The surface covered by the starting nanobody combined a strand near the target's N-terminus with neighbouring strands, loops and helix ends, where hydrophobic side chains lay among charged ones. The target was an HpcH/HpaI aldolase/citrate lyase domain-containing protein from Sphaerotilaceae.

Target sequence: MDNPRIDSKGQGPTGKENVMRWQVAVGSSQDAAAAVRAGALGLDLQTAPPERVRAICAQVRNQADGIVIDAALPALAGPSALQARLQPLRDAGVDRIAVPLGEGAGAVPLLRLIAAARPEAGQPLLMPVLALPLLAGAPQAGAVDRLEALASLARQQRVRALLIDLETGAPEPGAIWRQRPVGSRLPLLVRDLQAAGIEVGLRVAVRREQIGRLADWAPDFATLVCQERGAHGEPVLDVDRLLERLRDPRTPQCRPALAA

Starting nanobody (VHH): QVQLVESGGGVVQPGRSLRLSCAASGFTGSRIQDGWYRQAPGKQRELVASINIGSGYTNYADSVKGRFTISRDNSKNTMYLQMNSLKPEDTAVYYCATLVREVRSFRFDLHWGQGTQVTVSS

Backbone model:
Amino acid sequence: MDNPRIDSKGQGPTGKENVMRWQVAVGSSQDAAAAVRAGALGLDLQTAPPERVRAICAQVRNQADGIVIDAALPALAGPSALQARLQPLRDAGVDRIAVPLGEGAGAVPLLRLIAAARPEAGQPLLMPVLALPLLAGAPQAGAVDRLEALASLARQQRVRALLIDLETGAPEPGAIWRQRPVGSRLPLLVRDLQAAGIEVGLRVAVRREQIGRLADWAPDFATLVCQERGAHGEPVLDVDRLLERLRDPRTPQCRPALAA
Amino acid sequence: QVQLVESGGGVVQPGRSLRLSCAASGFTGSRIQDGWYRQAPGKQRELVASINIGSGYTNYADSVKGRFTISRDNSKNTMYLQMNSLKPEDTAVYYCATLVREVRSFRFDLHWGQGTQVTVSS
């Protein structure tokens, strides 16, 4: 009576499944190696110094092919600083460089520069970072409209990938999950960008109970941010907790596609 | 279009060995990782073994370490799972899978084979 090839809710096993990529933020070769062993398909080196970026890339490439490695620029003083800040990272071995757009008048010109860059083979993709800043736990006035306007420009300019940062300005990690009006608009924005062929990532803190909700939003990748506070209030990356989340069967990357 | 074809399953007595094969064809992107998964009746599918393409780095489920070995033949685009010292609890449908990175993209697709039954019983 039972036909395993037919009863599976996940379609037949001959199917294809787009895999949401969890990116693990790491700051050392040791943490990068551990993340790759745990099954991470992406690493976020953040604003690590270029020589550290180079060392981590060399080690990861030796350990596993095809891991997506991102680095980020710090906030730029203005669009004219872009090339100087990119130079040390161009040959470091990263796949993408995240470029924060900032809040000021420079954001639109910078987005246009990023979109015009069009990487050649072997060079990293420039990826604009669109922030949704929070004030007192809620989006600043006009911030969602601004985010949508920048996203519309990114679509018009045919940007290939972008990252939406939901943690800048947050009073605590994951504050965005309590913001219902943002929660209703953001998933629609992600879908609209994806329909235009843009790879969309989210930078957001995710606790275990929110993994399913993030999976429902279905970005192409997510920067897993599990930051704790040290004894002096400084942000501390808890790699062990990040790795535990990667192993959670409810995490889409760690959950196998159901056999047909 | 990617196709994965498993072979080598069957019915065997406990303590015996089987070798599964999976031939892959039709992919246009880069293969990143090959793997074997299994699903026993009434249980969720689990990763059994994986091997990273290029580096050759392997991972195994704790339940099969020391008994199962994943390998590849790059010249034939074929992956293998050598299963030694089989136990009744290894009874499952075994699926091969390959993780492919799309050409000039950072998107990943996981492709599945149709599965092959392995039954370990007296």

All structures and binding effects described here were computed, not measured. Residues were numbered sequentially along each chain, without an antibody numbering scheme.

The binder's CDR3 supplied most of the initial contacts. It ran alongside target residues G15 to R21, and its F106, F108 and L110, followed by framework W112, formed hydrogen bonds there through their backbones. Each round made changes to the best design so far, called the parent sequence.

Round 1 made Y57S in CDR2, which basically left predicted binding as it was. The tyrosine had rested against target R37, whereas serine only grazed it, and binder L110 gained a contact with target E17. The ring's contact with R37 therefore seemed to contribute little. The starting design remained the parent sequence.

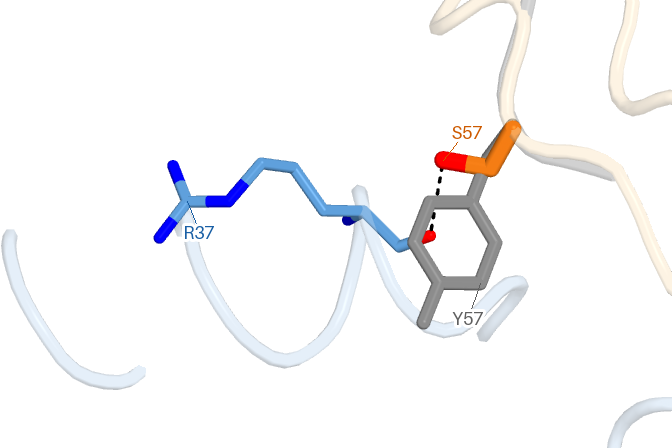
Y57S beside target R37, with the old binder laid onto the new pose, the old side chain in gray, the new one in orange and the target residue in blue. Each close-up shows one of several predicted models, with close polar atoms joined by dashes; the text counts only contacts that most of the models share.

With Y57N and the CDR3 change L99R in place in round 2, the target was predicted to be engaged far worse than by the parent sequence. Binder Y57 had contacted target R37, and binder L99 had lain against target L41, but the variant could not be placed reliably. Since position 57 had tolerated serine, a charged arginine beside hydrophobic L41 was the likelier cause, although it was not tested alone. Both changes were dropped.

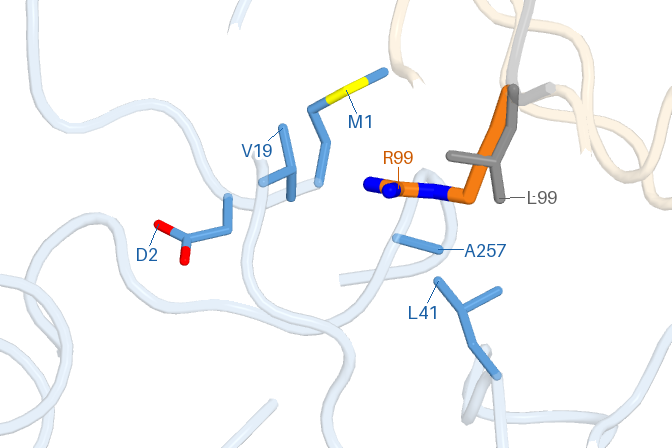
L99R with target M1, D2, V19, L41 and A257.

Benchmarked against the parent sequence, the round 3 variant, I32F with R104D, ranked higher for predicted binding. In CDR1, isoleucine had touched only target G66, while phenylalanine also reached L41 and I67. In CDR3, arginine had merely brushed target R160, and aspartate found no lasting partner. The pose shifted, and binder N52 gained a hydrogen bond to the backbone of target R37. Better coverage of a hydrophobic patch was a plausible explanation, but the two changes were not separated. Both entered the parent sequence.

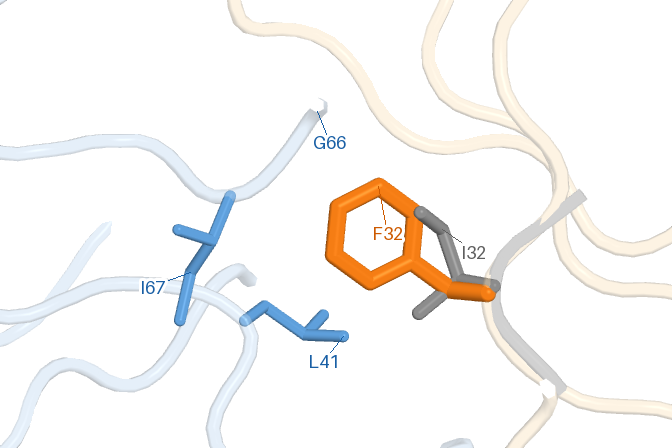
I32F with target L41, G66 and I67, the old binder laid onto the new pose.

Round 4 combined R101Q and H111Q in CDR3, and the variant's modelled affinity probably sank far below that of the parent sequence. Binder R101 had formed a salt bridge with target D95, hydrogen-bonded to the G66 backbone and leaned on V68, albeit near the like charge of target R61. Binder H111 had lain against target K16. No dependable pose emerged for the variant. Glutamine lacks arginine's charge and reach as well as histidine's ring, so either loss could have mattered. Neither change was kept.

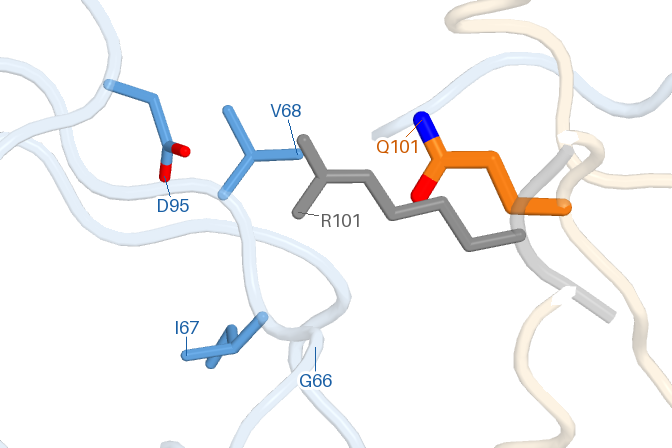
R101Q with target G66, I67, V68 and D95, the variant laid onto the earlier design's pose.

What F106N did in round 5, basically, was reduce predicted binding. The CDR3 phenylalanine had nestled among target V68, D95, R96 and L125. Asparagine retained the backbone hydrogen bond to target R21 and the contacts with V68 and R96, but lost D95 and L125. The pose moved, and binder N52 lost its bond to target R37. This single change suggested that the site favoured a broad nonpolar ring over a small amide. The parent sequence kept F106.

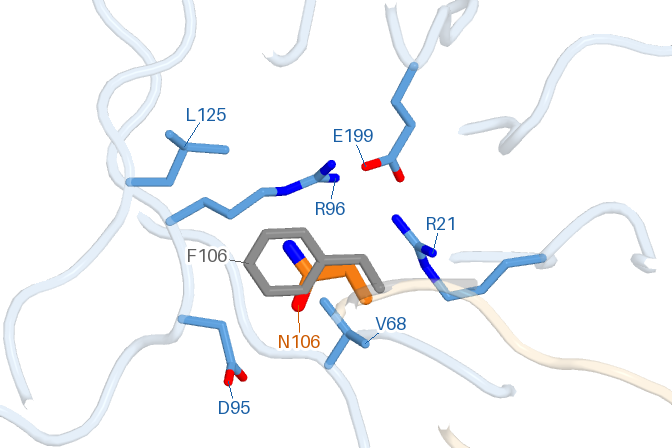
F106N with target R21, V68, D95, R96, L125 and E199.

With F32I and the CDR3 change D109T in round 6, modelled engagement was worse than for the parent sequence. Binder position 32 withdrew from target L41 and I67. Threonine still touched target K16 but lacked the aspartate's salt bridge to it and its hydrogen bond to N18. In the shifted pose, binder N52 and F108 also lost hydrogen bonds, and a new salt bridge from binder R107 to target D220 apparently did not compensate. Either change could have been responsible, and both were discarded.

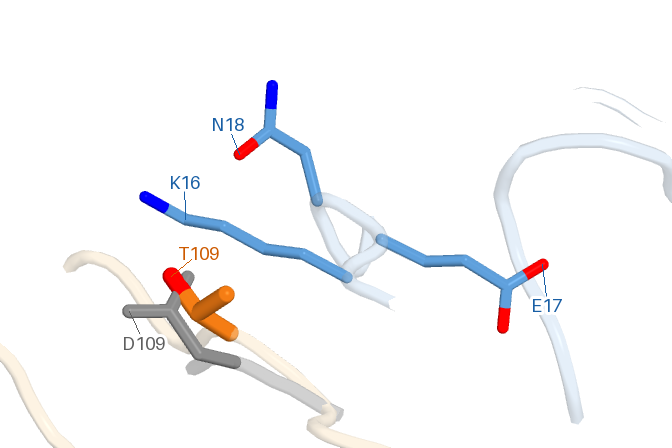
D109T with target K16, E17 and N18.

Set against the parent sequence, the F32P variant of round 7 ranked about equally for computed binding. Proline kept the contact with target L41 and gave up G66 and I67. As the pose adjusted, binder S30 hydrogen-bonded to target D65 and binder N52 to the backbone of target V36, while binder W112 lost a bond to target E17. An aromatic ring thus appeared dispensable here, perhaps because L41 stayed covered or because the new bonds offset the losses. The parent sequence retained F32.

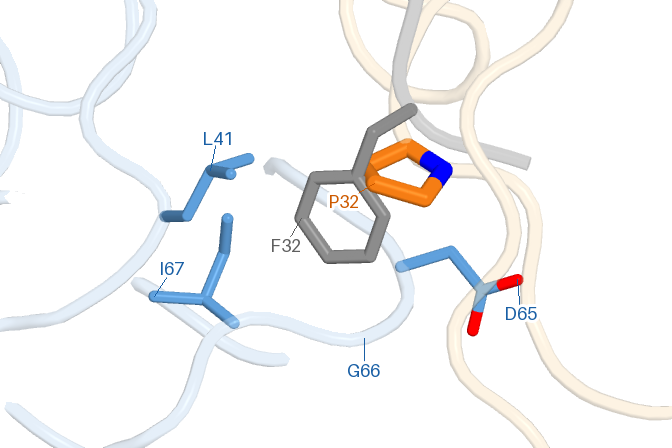
F32P with target L41, D65, G66 and I67.

In round 8, the expected affinity of the variant carrying R101S and D109Q probably fell far below that of the parent sequence. The changes removed the binder charges that had paired with target D95 and K16, along with the arginine that had reached target G66 and V68. No trustworthy pose was obtained, so new contacts could not be assessed, nor the loss divided between the changes. The parent sequence stood.

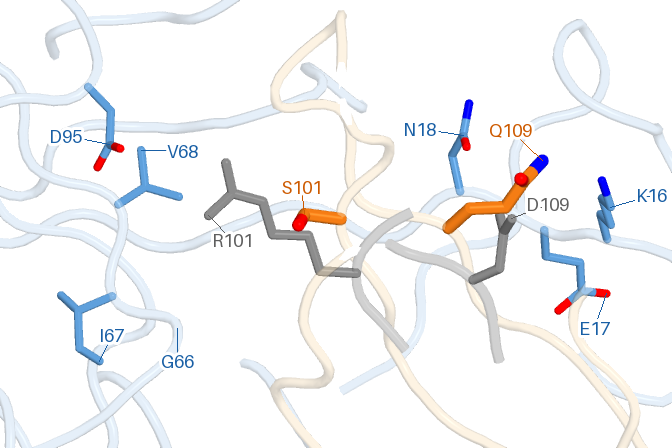
R101S and D109Q with target K16, E17, N18, G66, I67, V68 and D95.

Round 9 paired N52I with D109Y, and the basic effect was to boost predicted binding. In CDR2, isoleucine exchanged asparagine's hydrogen bond to the target R37 backbone for contact with G39, and binder S55 took over bonding to that backbone. Tyrosine gave up the salt bridge to target K16 and the hydrogen bond to N18, lying instead along K16, E17 and N18. Binder W112 also reached target P13. Added surface contact may have outweighed the lost polar bonds, though neither change could be credited alone. Both were carried forward.

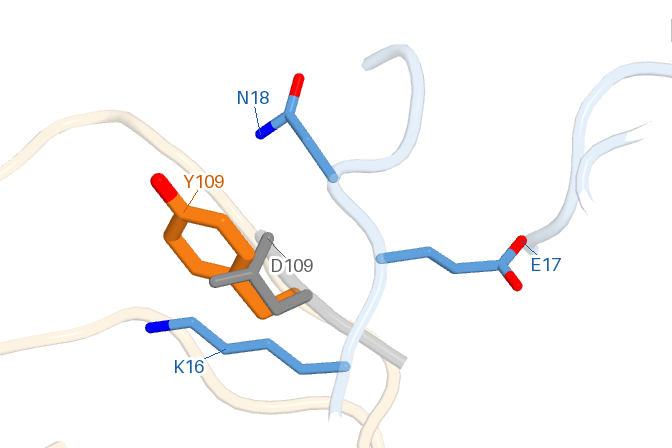
D109Y with target K16, E17 and N18.

With F32I and the CDR2 change N59I in round 10, the target was engaged far worse in the model than by the parent sequence. Binder position 32 again lost target L41 and I67, and I59 scarcely reached target R247, where asparagine had rested. The pose shifted, separating binder Q33 from target P249 and binder framework Y37 from target D248. The penalty may therefore have involved both the hydrophobic patch and the target's C-terminal region. The variant was set aside.

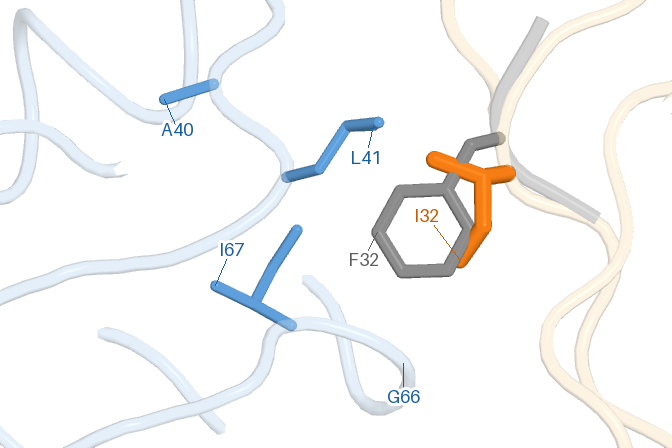
F32I with target A40, L41, G66 and I67.

Compared with the parent sequence, the round 11 variant, I52F with F106N, ranked far lower for predicted binding. Binder F52 left target G39 and only skimmed V36, Q63 and A64. Binder N106 kept target R21 and V68 but lost D95, R96 and L125. The binder also slid from target D248 and P249 toward A257 and L258. F106N had already been unfavourable alone, and the bulkier residue at 52 may have added a poor fit. Neither was retained.

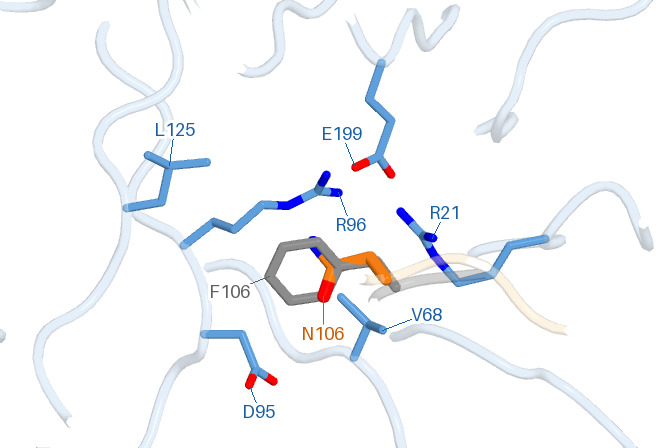
F106N with target R21, V68, D95, R96, L125 and E199.

Round 12 made L99F, and computed affinity probably dropped below that of the parent sequence. Leucine had spanned target L41 and P249. Phenylalanine kept L41 and reached V19 and Q253, but left P249. In the altered pose, binder F32 and R101 gained contacts, while binder Q33 and Y37 lost target P249 and D248. The larger ring seemed to displace the binder from that loop despite being hydrophobic. L99 stayed.

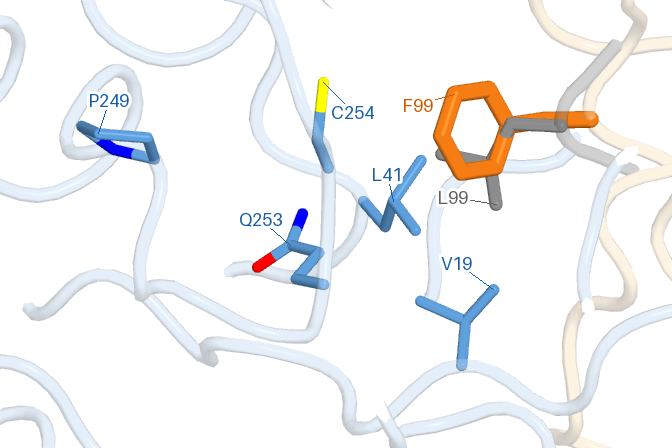
L99F with target V19, L41, P249, Q253 and C254.

What G54V did in round 13 was, in essence, improve predicted binding. This CDR2 glycine had made no persistent contact, whereas valine settled against target V36 and Q63. Binder R101 and W112 also gained close contacts with target G66 and G15, respectively. A small branched side chain probably filled unused space beside the helix ends. G54V joined the parent sequence.

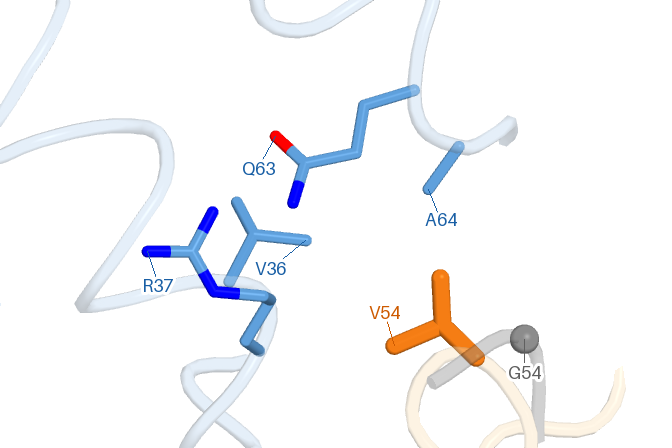
G54V with target V36, R37, Q63 and A64.

With I52D and R101S in place in round 14, predicted engagement was far poorer than for the parent sequence. Binder I52 had covered target A38 and G39, and binder R101 had held target G66 and V68. The variant adopted a different pose, with its D52 only glancing off target E209 and its S101 lacking a stable partner. Putting a charge against a nonpolar surface and removing the arginine could each have undermined the original arrangement. Both changes were dropped.

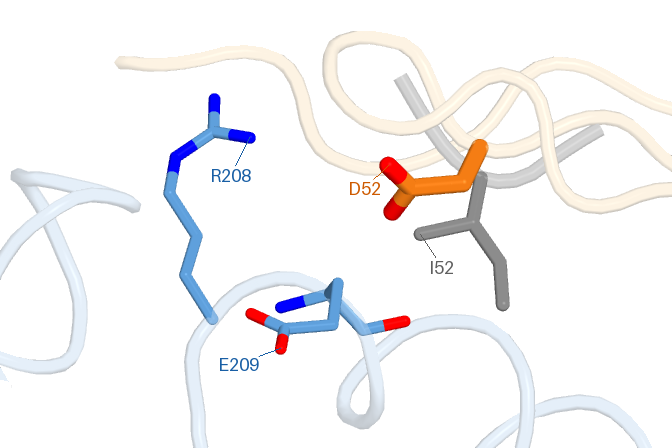
I52D with target R208 and E209, the old binder laid onto the new pose.

Benchmarked against the parent sequence, the round 15 variant, F32I with Y109T, ranked far lower for modelled binding. Isoleucine once more retained target G66 without L41 or I67. Tyrosine had lain against target K16 and N18, while threonine touched K16 and hydrogen-bonded to N18. Binder S30 gained contact with target D65, and binder R101 bonded to the target I67 backbone but approached the positive target R61. Reduced coverage and charge repulsion were possible causes, with neither change isolated. The parent sequence was unchanged.

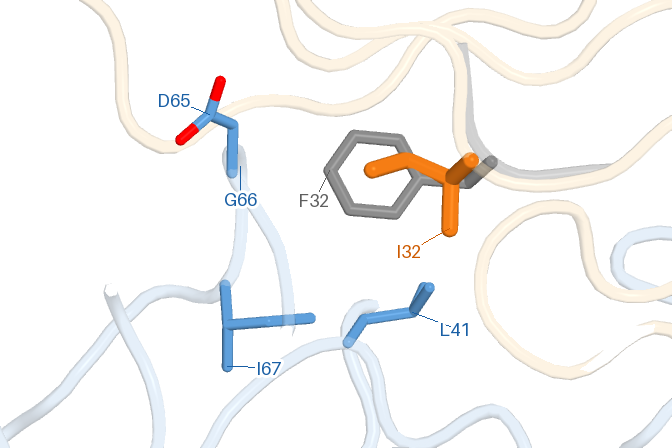
F32I with target L41, D65, G66 and I67.

The best design overall came from round 13 and carried I32F, N52I, G54V, R104D and D109Y. It ranked far above the start for predicted binding, and its interface was modelled with confidence.

Final sequence: QVQLVESGGGVVQPGRSLRLSCAASGFTGSRFQDGWYRQAPGKQRELVASIIIVSGYTNYADSVKGRFTISRDNSKNTMYLQMNSLKPEDTAVYYCATLVREVDSFRFYLHWGQGTQVTVSS

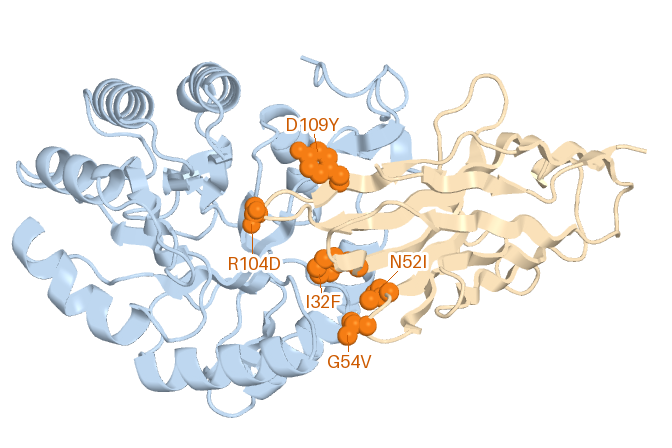
The whole final complex, with the target in pale blue, the binder in pale orange and the side chains that differ from the start as orange spheres.

The predictions favoured a binder whose CDR3 backbone paired with the target's G15 to R21 strand, with hydrophobic side chains covering target L41 and V68. Binder F106 and F108 supplied rings there, and single changes supported phenylalanine over asparagine at 106 and leucine over phenylalanine at 99. Binder position 32 did best with residues that reached target L41, whether phenylalanine or proline. In CDR2, valine at 54 gave the one isolated gain, while 57 tolerated serine in the starting design. Isoleucine at 52 and tyrosine at 109 were favoured as a pair.

The predictions also argued for keeping binder R101, although it was only ever replaced alongside another change, and for preserving the contacts of binder Q33 and Y37 with target P249 and D248. On the less certain evidence of paired changes, they disfavoured isoleucine at binder position 32, aspartate or phenylalanine at 52, arginine at 99, and threonine or glutamine at 109.